A tryptophan gives this site its character: a broad, flat aromatic side chain set among greasy leucines and valines, with charged residues close by. The target is 5'-deoxynucleotidase from Thermoprotei, an enzyme that removes phosphate from deoxynucleotides. The binder is a 63-residue minibinder built from three helices.

Target sequence: MIWLRRVINLYNLVRTGWLLRGIPPSQAETVAQHTFLVAFTSLMISRDVISKGLSVDLGKVLSMALVHDIPEAVEGDIVKWVKDRVRGDVNKLDLEALSELGLNDLKDLMLELNSEGSVEALIVKICDNLATYIQGRVYYELGFKEVNDILEGSLSSINEYVRKLPKGYNEIVKNIVNKVIRSLSDGSKE

Starting binder sequence: MKLKDFKQFKELHQMIYQAAKNGGSKAEMARMYLEFLKKYKKFFSEKDFEEIKKELEKLIKKN

Structure prediction before any mutation:
């Protein structure tokens, strides 16, 4: 299993965007920590959507969330707004990274995620940005005010992905996300 | 861009991480990132590269 030793390196791969905003390495979120928060928020939002009568495949959501940054074990952490602007087929590079890790059976899942080809993929994309926003709010409240551009970018991306959700889903997900964001600002809501 | 080009971002990450551990300023790290990206300018449209450059220059200027 060639992925075993390489994937665990995500425990030590700090996210570059935080370092560039002055977060000390000892406090900088790793890719593995980010992935946990993406998976957890994806689960909670999906369960809320289901509770309101709409269909979400929880197994797919959790699988996408856990896998979404696995290619970084090969590629390294590249700040999102740089990676988003690279010309060429970045999805192909993620699939090649999975190949190098011996994870070819995850390629279809990655392709669906990167093409935004389902409600599940869009939920994970939203939660990827929401997880970044949550971590950034923690840093902001600790006094690291320079993360503010990451907060703004994350909110912009969330709004963009919410607009892509099917009608019905987008209203529910928007309301849940707004509750999370308000809870971070209020401090008295748990 | 090929997978080998992305793997060089791992080297960039290591350089930035070490600079941060050694007390390097945000400006120094952002400058390192920008100089690295200039080698890969052809992988960005002119508009996109200018946007990236502008954002990194803001980080350089803050320190």
């Amino acid at each position: 299993m060639i992925w075993l030793r390489r994937v665990i390196n995500l425990y030590n791969l700090v996210r570059t965007g935080w370092l560039l905003r002055g977060i000390p390495p000892s406090q900088a979120e790793t890719v593995a920590q980010h992935t946990f928060l993406v998976a957890f928020t994806s689960l909670m939002i999906s369960r809320d959507v289901i509770s309101k009568g709409l269909s979400v495949d929880l197994g797919k959501v959790l699988s996408m969330a856990l896998v979404h940054d696995i290619p970084e074990a090969v590629e390294g952490d590249i700040v999102k707004w740089v990676k988003d602007r690279v010309r060429g087929d970045v999805n192909k590079l993620d699939l090649e990274a999975l190949s190098e890790l011996g994870l070819n059976d995850l390629k279809d899942l990655m392709l669906e995620l990167n093409s935004e080809g389902s409600v599940e993929a869009l939920i994970v994309k939203i939660c990827d940005n929401l997880a970044t926003y949550i971590q950034g709010r923690v840093y902001y409240e600790l006094g690291f005010k320079e993360v503010n551009d990451i907060l703004e970018g994350s909110l912009s991306s969330i709004n963009e992905y919410v607009r892509k959700l099917p009608k019905g889903y987008n209203e529910i997900v928007k309301n849940i996300v707004n509750k999370v964001i308000r809870s971070l600002s209020d401090g008295s809501k748990e | 861009m090929k997978l080998k080009d992305f793997k060089q971002f791992k080297e960039l990450h290591q350089m930035i991480y070490q600079a941060a551990k050694n007390g390097g300023s945000k400006a120094e790290m952002a400058r390192m990132y920008l100089e690295f990206l200039k080698k890969y300018k052809k992988f960005f449209s002119e508009k996109d590269f200018e946007e990236i450059k502008k954002e990194l220059e803001k980080l350089i200027k803050k320190n």

The tryptophan is the target's Trp81. In the starting model, Ile52, Glu55 and Leu56 on the binder's helix 3 lie against it. Helix 1 runs past a second greasy area that includes the target's Leu13, Val14, Leu19, Ile78 and Leu93, while helix 2 crosses Leu20 and Val82. Charges surround these areas: Arg21, Arg85 and Arg87 on one side of the ledger, Glu75, Glu96, Glu146 and Asp149 on the other.

Each step below made one or two mutations to the best design so far, called the reference. Structures and outcomes alike are computer predictions, judged at the interface between the two proteins, and nothing here was measured.

### Step 1: F9L and Y33F

This step changed Phe9 on helix 1 to leucine and Tyr33 on helix 2 to phenylalanine. The double mutant ranked far lower, so the starting design stayed the reference.

In the reference, Phe9 lay against the target's Ile78. Tyr33 touched Thr16, Leu20, Val79 and Val82, and its side chain hydrogen-bonded to the backbone of Val79. Phenylalanine has no hydroxyl, so it cannot make that bond, which may be part of the loss. The model of the mutant was too uncertain to show where either new side chain settled, and the two effects cannot be separated.

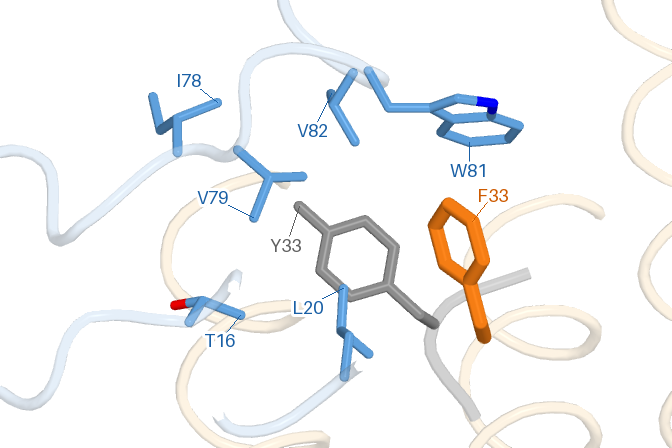
Close-up of Y33F near the target's Thr16, Leu20, Val79 and Val82, with the old side chain in gray, the new one in orange and the target's residues in blue. Each close-up shows one of several predicted models, with close polar atoms joined by dashes; the text counts only contacts that most of the models share.

### Step 2: K26S

Here Lys26, on helix 2, became serine. The modelled interaction got much stronger, and K26S was carried forward into a new reference.

Lys26 had formed a salt bridge with the target's Glu146 and rested against Arg21 and Gly22. Serine gave up the salt bridge but kept a hydrogen bond to Glu146, and its side chain added hydrogen bonds to the backbone of Leu20 and Gly22. A likely reason for the gain is that a small polar side chain suits this spot, where backbone groups are within reach, while lysine also brought a positive charge close to Arg21.

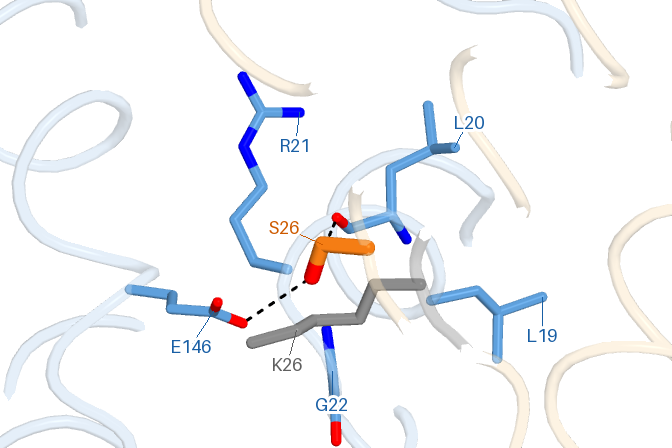
Close-up of K26S beside the target's Leu20, Arg21, Gly22 and Glu146.

### Step 3: F6M and H13N

Two helix 1 residues changed together: Phe6 to methionine and His13 to asparagine. The pair was a poorer predicted binder, and the reference stayed as it was.

Phe6 had packed against the target's Glu75, Ile78, Lys83 and Leu93; methionine kept all of these but Lys83. Asn13 held on to His13's contacts with Leu13 and Asp77, and its side chain gained hydrogen bonds to Thr16 and to the backbone of Asp77. On paper position 13 had improved, so counting hydrogen bonds does not explain the result. Losing an aromatic ring at one or both positions may have cost more.

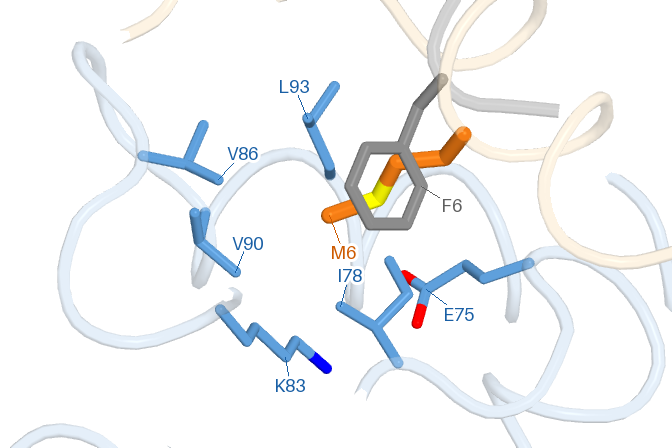
Close-up of F6M near the target's Glu75, Ile78, Lys83 and Leu93.

### Step 4: L3V

Leu3, near the start of helix 1, was shortened to valine. This was predicted to weaken binding by a large margin, and the mutation was dropped.

Leu3 had packed on the target's Val74 and Glu96, with its backbone hydrogen-bonded to Glu96. Valine kept the backbone bond and touched Leu93 and Ala97, but lost Val74. The smaller side chain probably fills this greasy spot less well. Farther away, the binder's Phe44 also lost a backbone hydrogen bond to the target's Arg87.

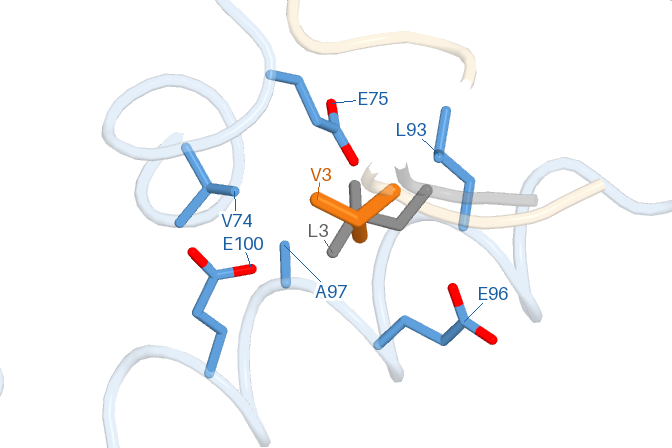
Close-up of L3V near the target's Val74, Leu93, Glu96 and Ala97.

### Step 5: H13Y and F44Y

Tyrosine replaced both His13 on helix 1 and Phe44 in the loop between helices 2 and 3. The result ranked far below the reference, which was kept.

His13 had sat against the target's Leu13 and Asp77. Phe44 had packed on Val82, Arg85 and Val86. Tyrosine is larger than histidine, and at position 44 it adds a polar hydroxyl to a side chain with greasy neighbours; either could have done harm. The new complex was not modelled with enough confidence to tell which, or to read its contacts.

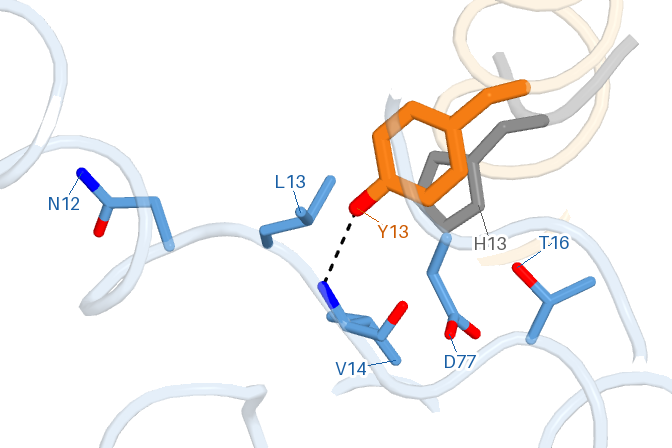
Close-up of H13Y near the target's Leu13, Val14, Thr16 and Asp77.

### Step 6: M29K

Met29, on helix 2, was replaced by lysine. The modelled interaction became much weaker, and the reference did not change.

Met29 had rested on the target's Leu19 and Leu20. Lysine puts a positive charge beside those two greasy side chains, where it has little to gain, and that is the likely problem. The predicted pose was again too uncertain to show what the lysine touched.

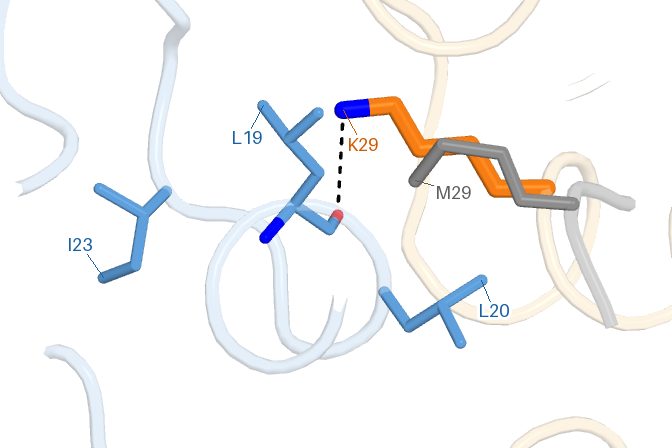
Close-up of M29K beside the target's Leu19 and Leu20.

### Step 7: L3F and Y33F

Leu3 was enlarged to phenylalanine, and Tyr33 again became phenylalanine. Together they ranked far lower, and neither was kept.

Phe3 touched more of the target than Leu3 had, adding Leu93 and Ala97 to Val74 and Glu96, but the backbone hydrogen bond to Glu96 disappeared. Phe33 kept Leu20 and Val79 and reached Val82, yet lost the side-chain hydrogen bond to the backbone of Val79. Those lost bonds may have outweighed the added greasy contact, though the pairing hides how much each mutation contributed.

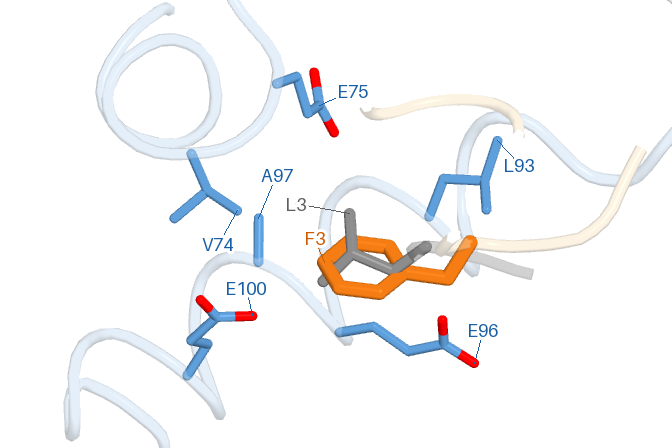
Close-up of L3F near the target's Val74, Leu93, Glu96 and Ala97.

### Step 8: D48G

Asp48, on helix 3, was cut back to glycine. The design ranked about level with the reference, so the reference was left alone.

Asp48 had packed against the target's Arg85, and glycine, with no side chain, hardly reached it. Opposite charges might suggest a valuable contact, but the model showed no salt bridge here. The binder's Glu51 also faces Arg85, which may be why losing Asp48 mattered so little.

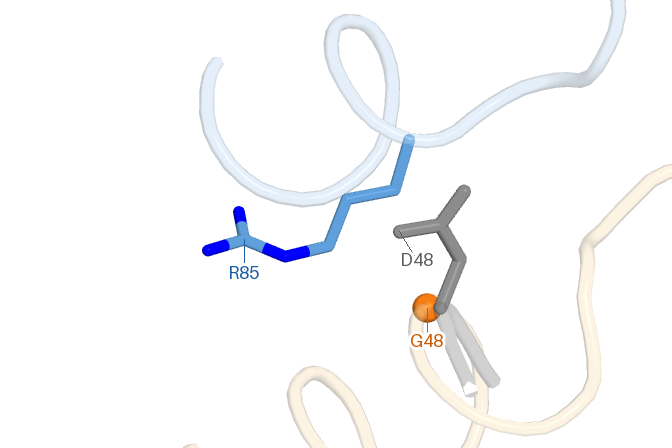
Close-up of D48G near the target's Arg85.

### Step 9: A30L and D48G

D48G returned, this time with Ala30 on helix 2 enlarged to leucine. The pair was a better predicted binder, and both mutations entered the new reference.

Ala30 had scarcely met the target's Leu20, whereas Leu30 packed against it. Gly48 again lost most of Asp48's contact with Arg85. Because D48G alone had made no real difference, the gain most likely came from A30L, or from the two together: a larger greasy side chain covering a greasy neighbour. Some contacts elsewhere were lost, including Leu3's backbone bond to Glu96.

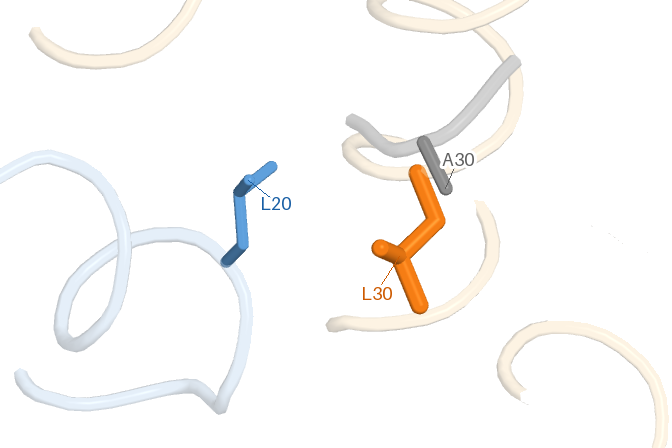
Close-up of A30L against the target's Leu20.

### Step 10: H13N

His13 was changed to asparagine, now on its own. The mutant ranked lower, and histidine stayed.

In the new reference, His13 packed on the target's Leu13 and Val14 and hydrogen-bonded to Thr16. Asparagine kept the Thr16 bond and gained contact with Asp77, including a side-chain hydrogen bond to its backbone, but it left Leu13 and Val14. The likely lesson is that the histidine ring covers greasy surface that the smaller, more polar asparagine does not.

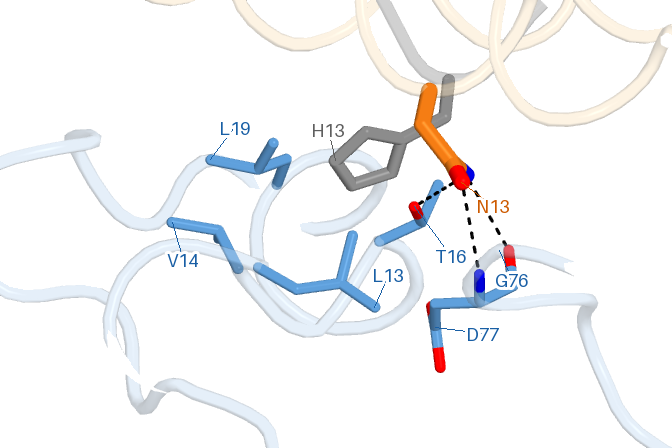
Close-up of H13N near the target's Leu13, Val14, Thr16 and Asp77.

### Step 11: F6M

Phe6 became methionine, also on its own. Predicted binding was far weaker, and the reference kept its phenylalanine.

Both side chains touched the same target residues, Glu75, Ile78 and Leu93, so the local contacts do not account for so large a drop. The loss of the flat aromatic ring is a reasonable suspect. Elsewhere, the binder's Lys10 lost a side-chain hydrogen bond to the backbone of Val74.

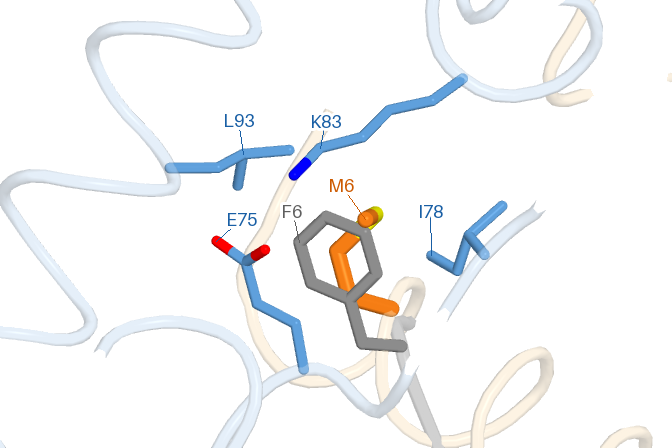
Close-up of F6M near the target's Glu75, Ile78 and Leu93.

### Step 12: F6M and H13N

The two preceding mutations were then combined. The double mutant was a poorer predicted binder than the reference and was set aside.

Met6 kept Glu75 and Ile78 but lost Leu93. Asn13 repeated its trade, holding Thr16 and gaining the backbone of Asp77 while leaving Leu13 and Val14. The drop was smaller than for F6M alone, which the contacts do not explain.

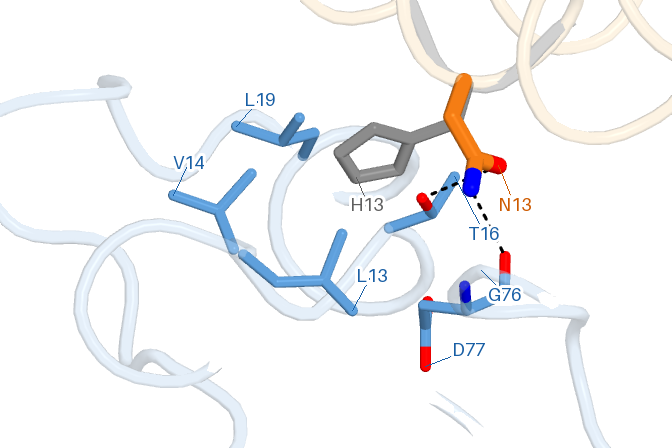
Close-up of H13N, from the double mutant with F6M, near the target's Leu13, Val14, Thr16 and Asp77.

### Step 13: H13N and N63S

H13N was paired with a change of Asn63, at the binder's tail, to serine. The pair ranked lower, and the reference held.

Position 13 made the same exchange as before. Asn63 had packed on the target's Glu146, and the shorter serine scarcely reached it. Since H13N alone had already ranked lower, this step says little about N63S.

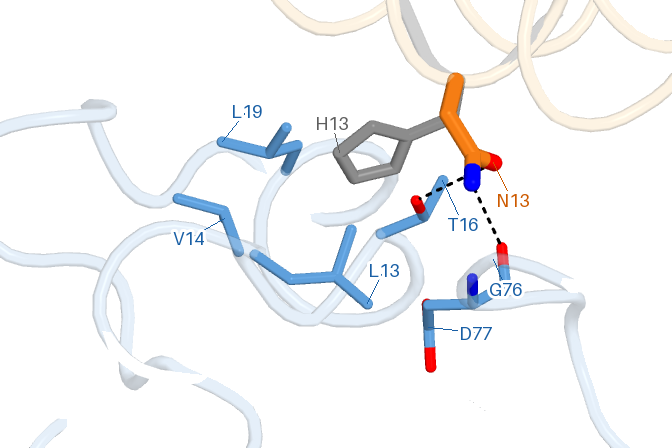
Close-up of H13N, from the double mutant with N63S, near the target's Leu13, Val14, Thr16 and Asp77.

### Step 14: H13N and M29K

H13N appeared once more, alongside the lysine at position 29. The modelled interaction was weaker than the reference's, and both mutations were dropped.

Asn13 again left Leu13 and Val14. This time Lys29 could be placed: its side chain hydrogen-bonded to the backbone of Leu19, but Met29's packing on Leu20 was gone. One polar bond apparently did not make up for the lost greasy contact, though H13N probably shares the blame.

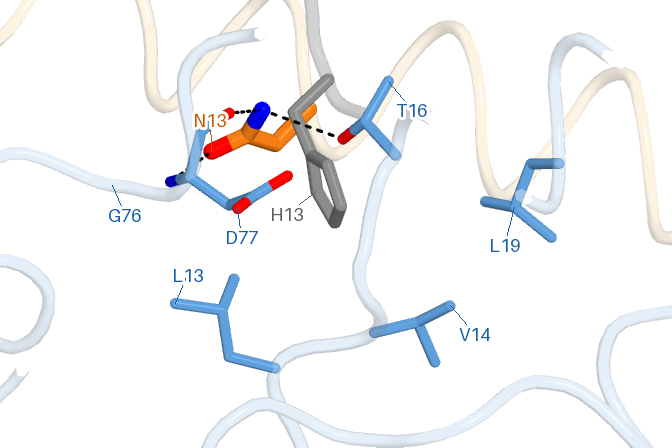
Close-up of H13N, from the double mutant with M29K, near the target's Leu13, Val14, Thr16 and Asp77.

### Step 15: S26R and I52V

Ser26 on helix 2 became arginine, and Ile52 on helix 3 became valine. The double mutant ranked lower, leaving the reference in place.

Arg26 gained a salt bridge with the target's Glu146 but lost serine's hydrogen bond to the backbone of Leu20, and it put a positive charge against Arg21. Val52 still touched Trp81, Val82 and Arg85, though with a smaller side chain. Either change could have hurt, and the pair does not show which.

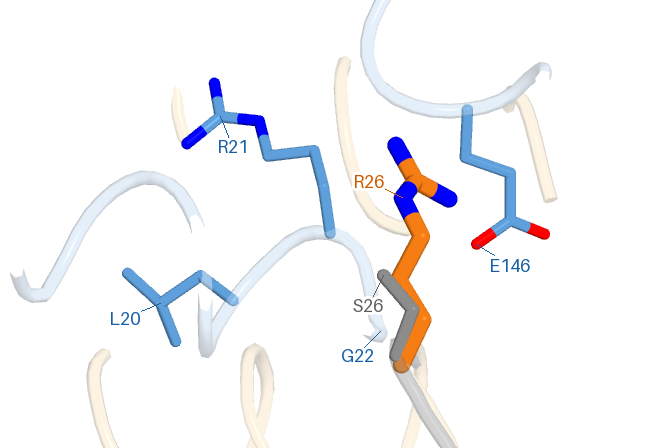
Close-up of S26R near the target's Leu20, Arg21, Gly22 and Glu146.

### The best design

The best design was the one from step 9, carrying K26S, A30L and D48G. It ranked far higher than the starting design, and its interface was modelled with confidence.

Final binder sequence: MKLKDFKQFKELHQMIYQAAKNGGSSAEMLRMYLEFLKKYKKFFSEKGFEEIKKELEKLIKKN

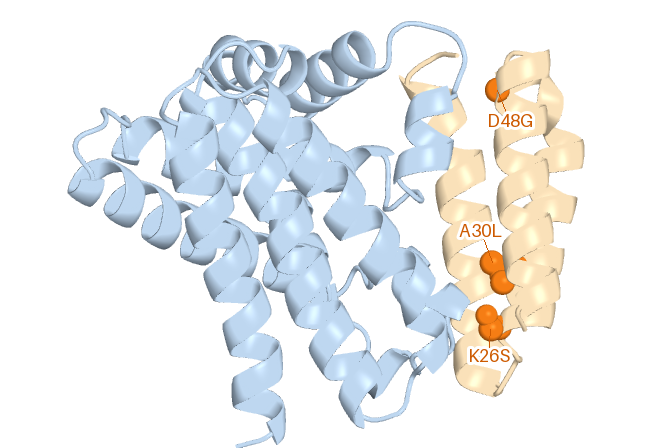
The whole final complex, with the target in pale blue, the binder in pale orange and the side chains that differ from the start as orange spheres.

### What this target wants from a binder

The predictions favor a greasy helix 1 with its aromatic residues intact. Position 6 wants phenylalanine, facing the target's Glu75, Ile78 and Leu93; methionine fell short every time. Position 3 favors leucine: valine did much worse, and so did phenylalanine, though only alongside Y33F. Position 13 favors histidine over asparagine, even when asparagine makes more hydrogen bonds.

Helix 2 needs greasy side chains over the target's Leu19 and Leu20. Methionine at 29 beat lysine, and leucine at 30 probably helped. Tyrosine at 33 looks worth keeping for its bond to the backbone of Val79, but Y33F was tried only in pairs.

Beside Glu146, position 26 favors a small polar residue. Serine clearly beat lysine, and arginine also disappointed, though together with I52V. A salt bridge is not automatically the better choice, especially with Arg21 so near.

On helix 3, Ile52 and Leu56 cover Trp81 and Glu51 pairs with Arg85. They look sensible to keep, but they were barely tested. Asp48 appears free to change. Above all, avoid placing charge over the leucines, trimming side chains that fill greasy spots, or trusting a longer list of contacts to mean a better predicted binder.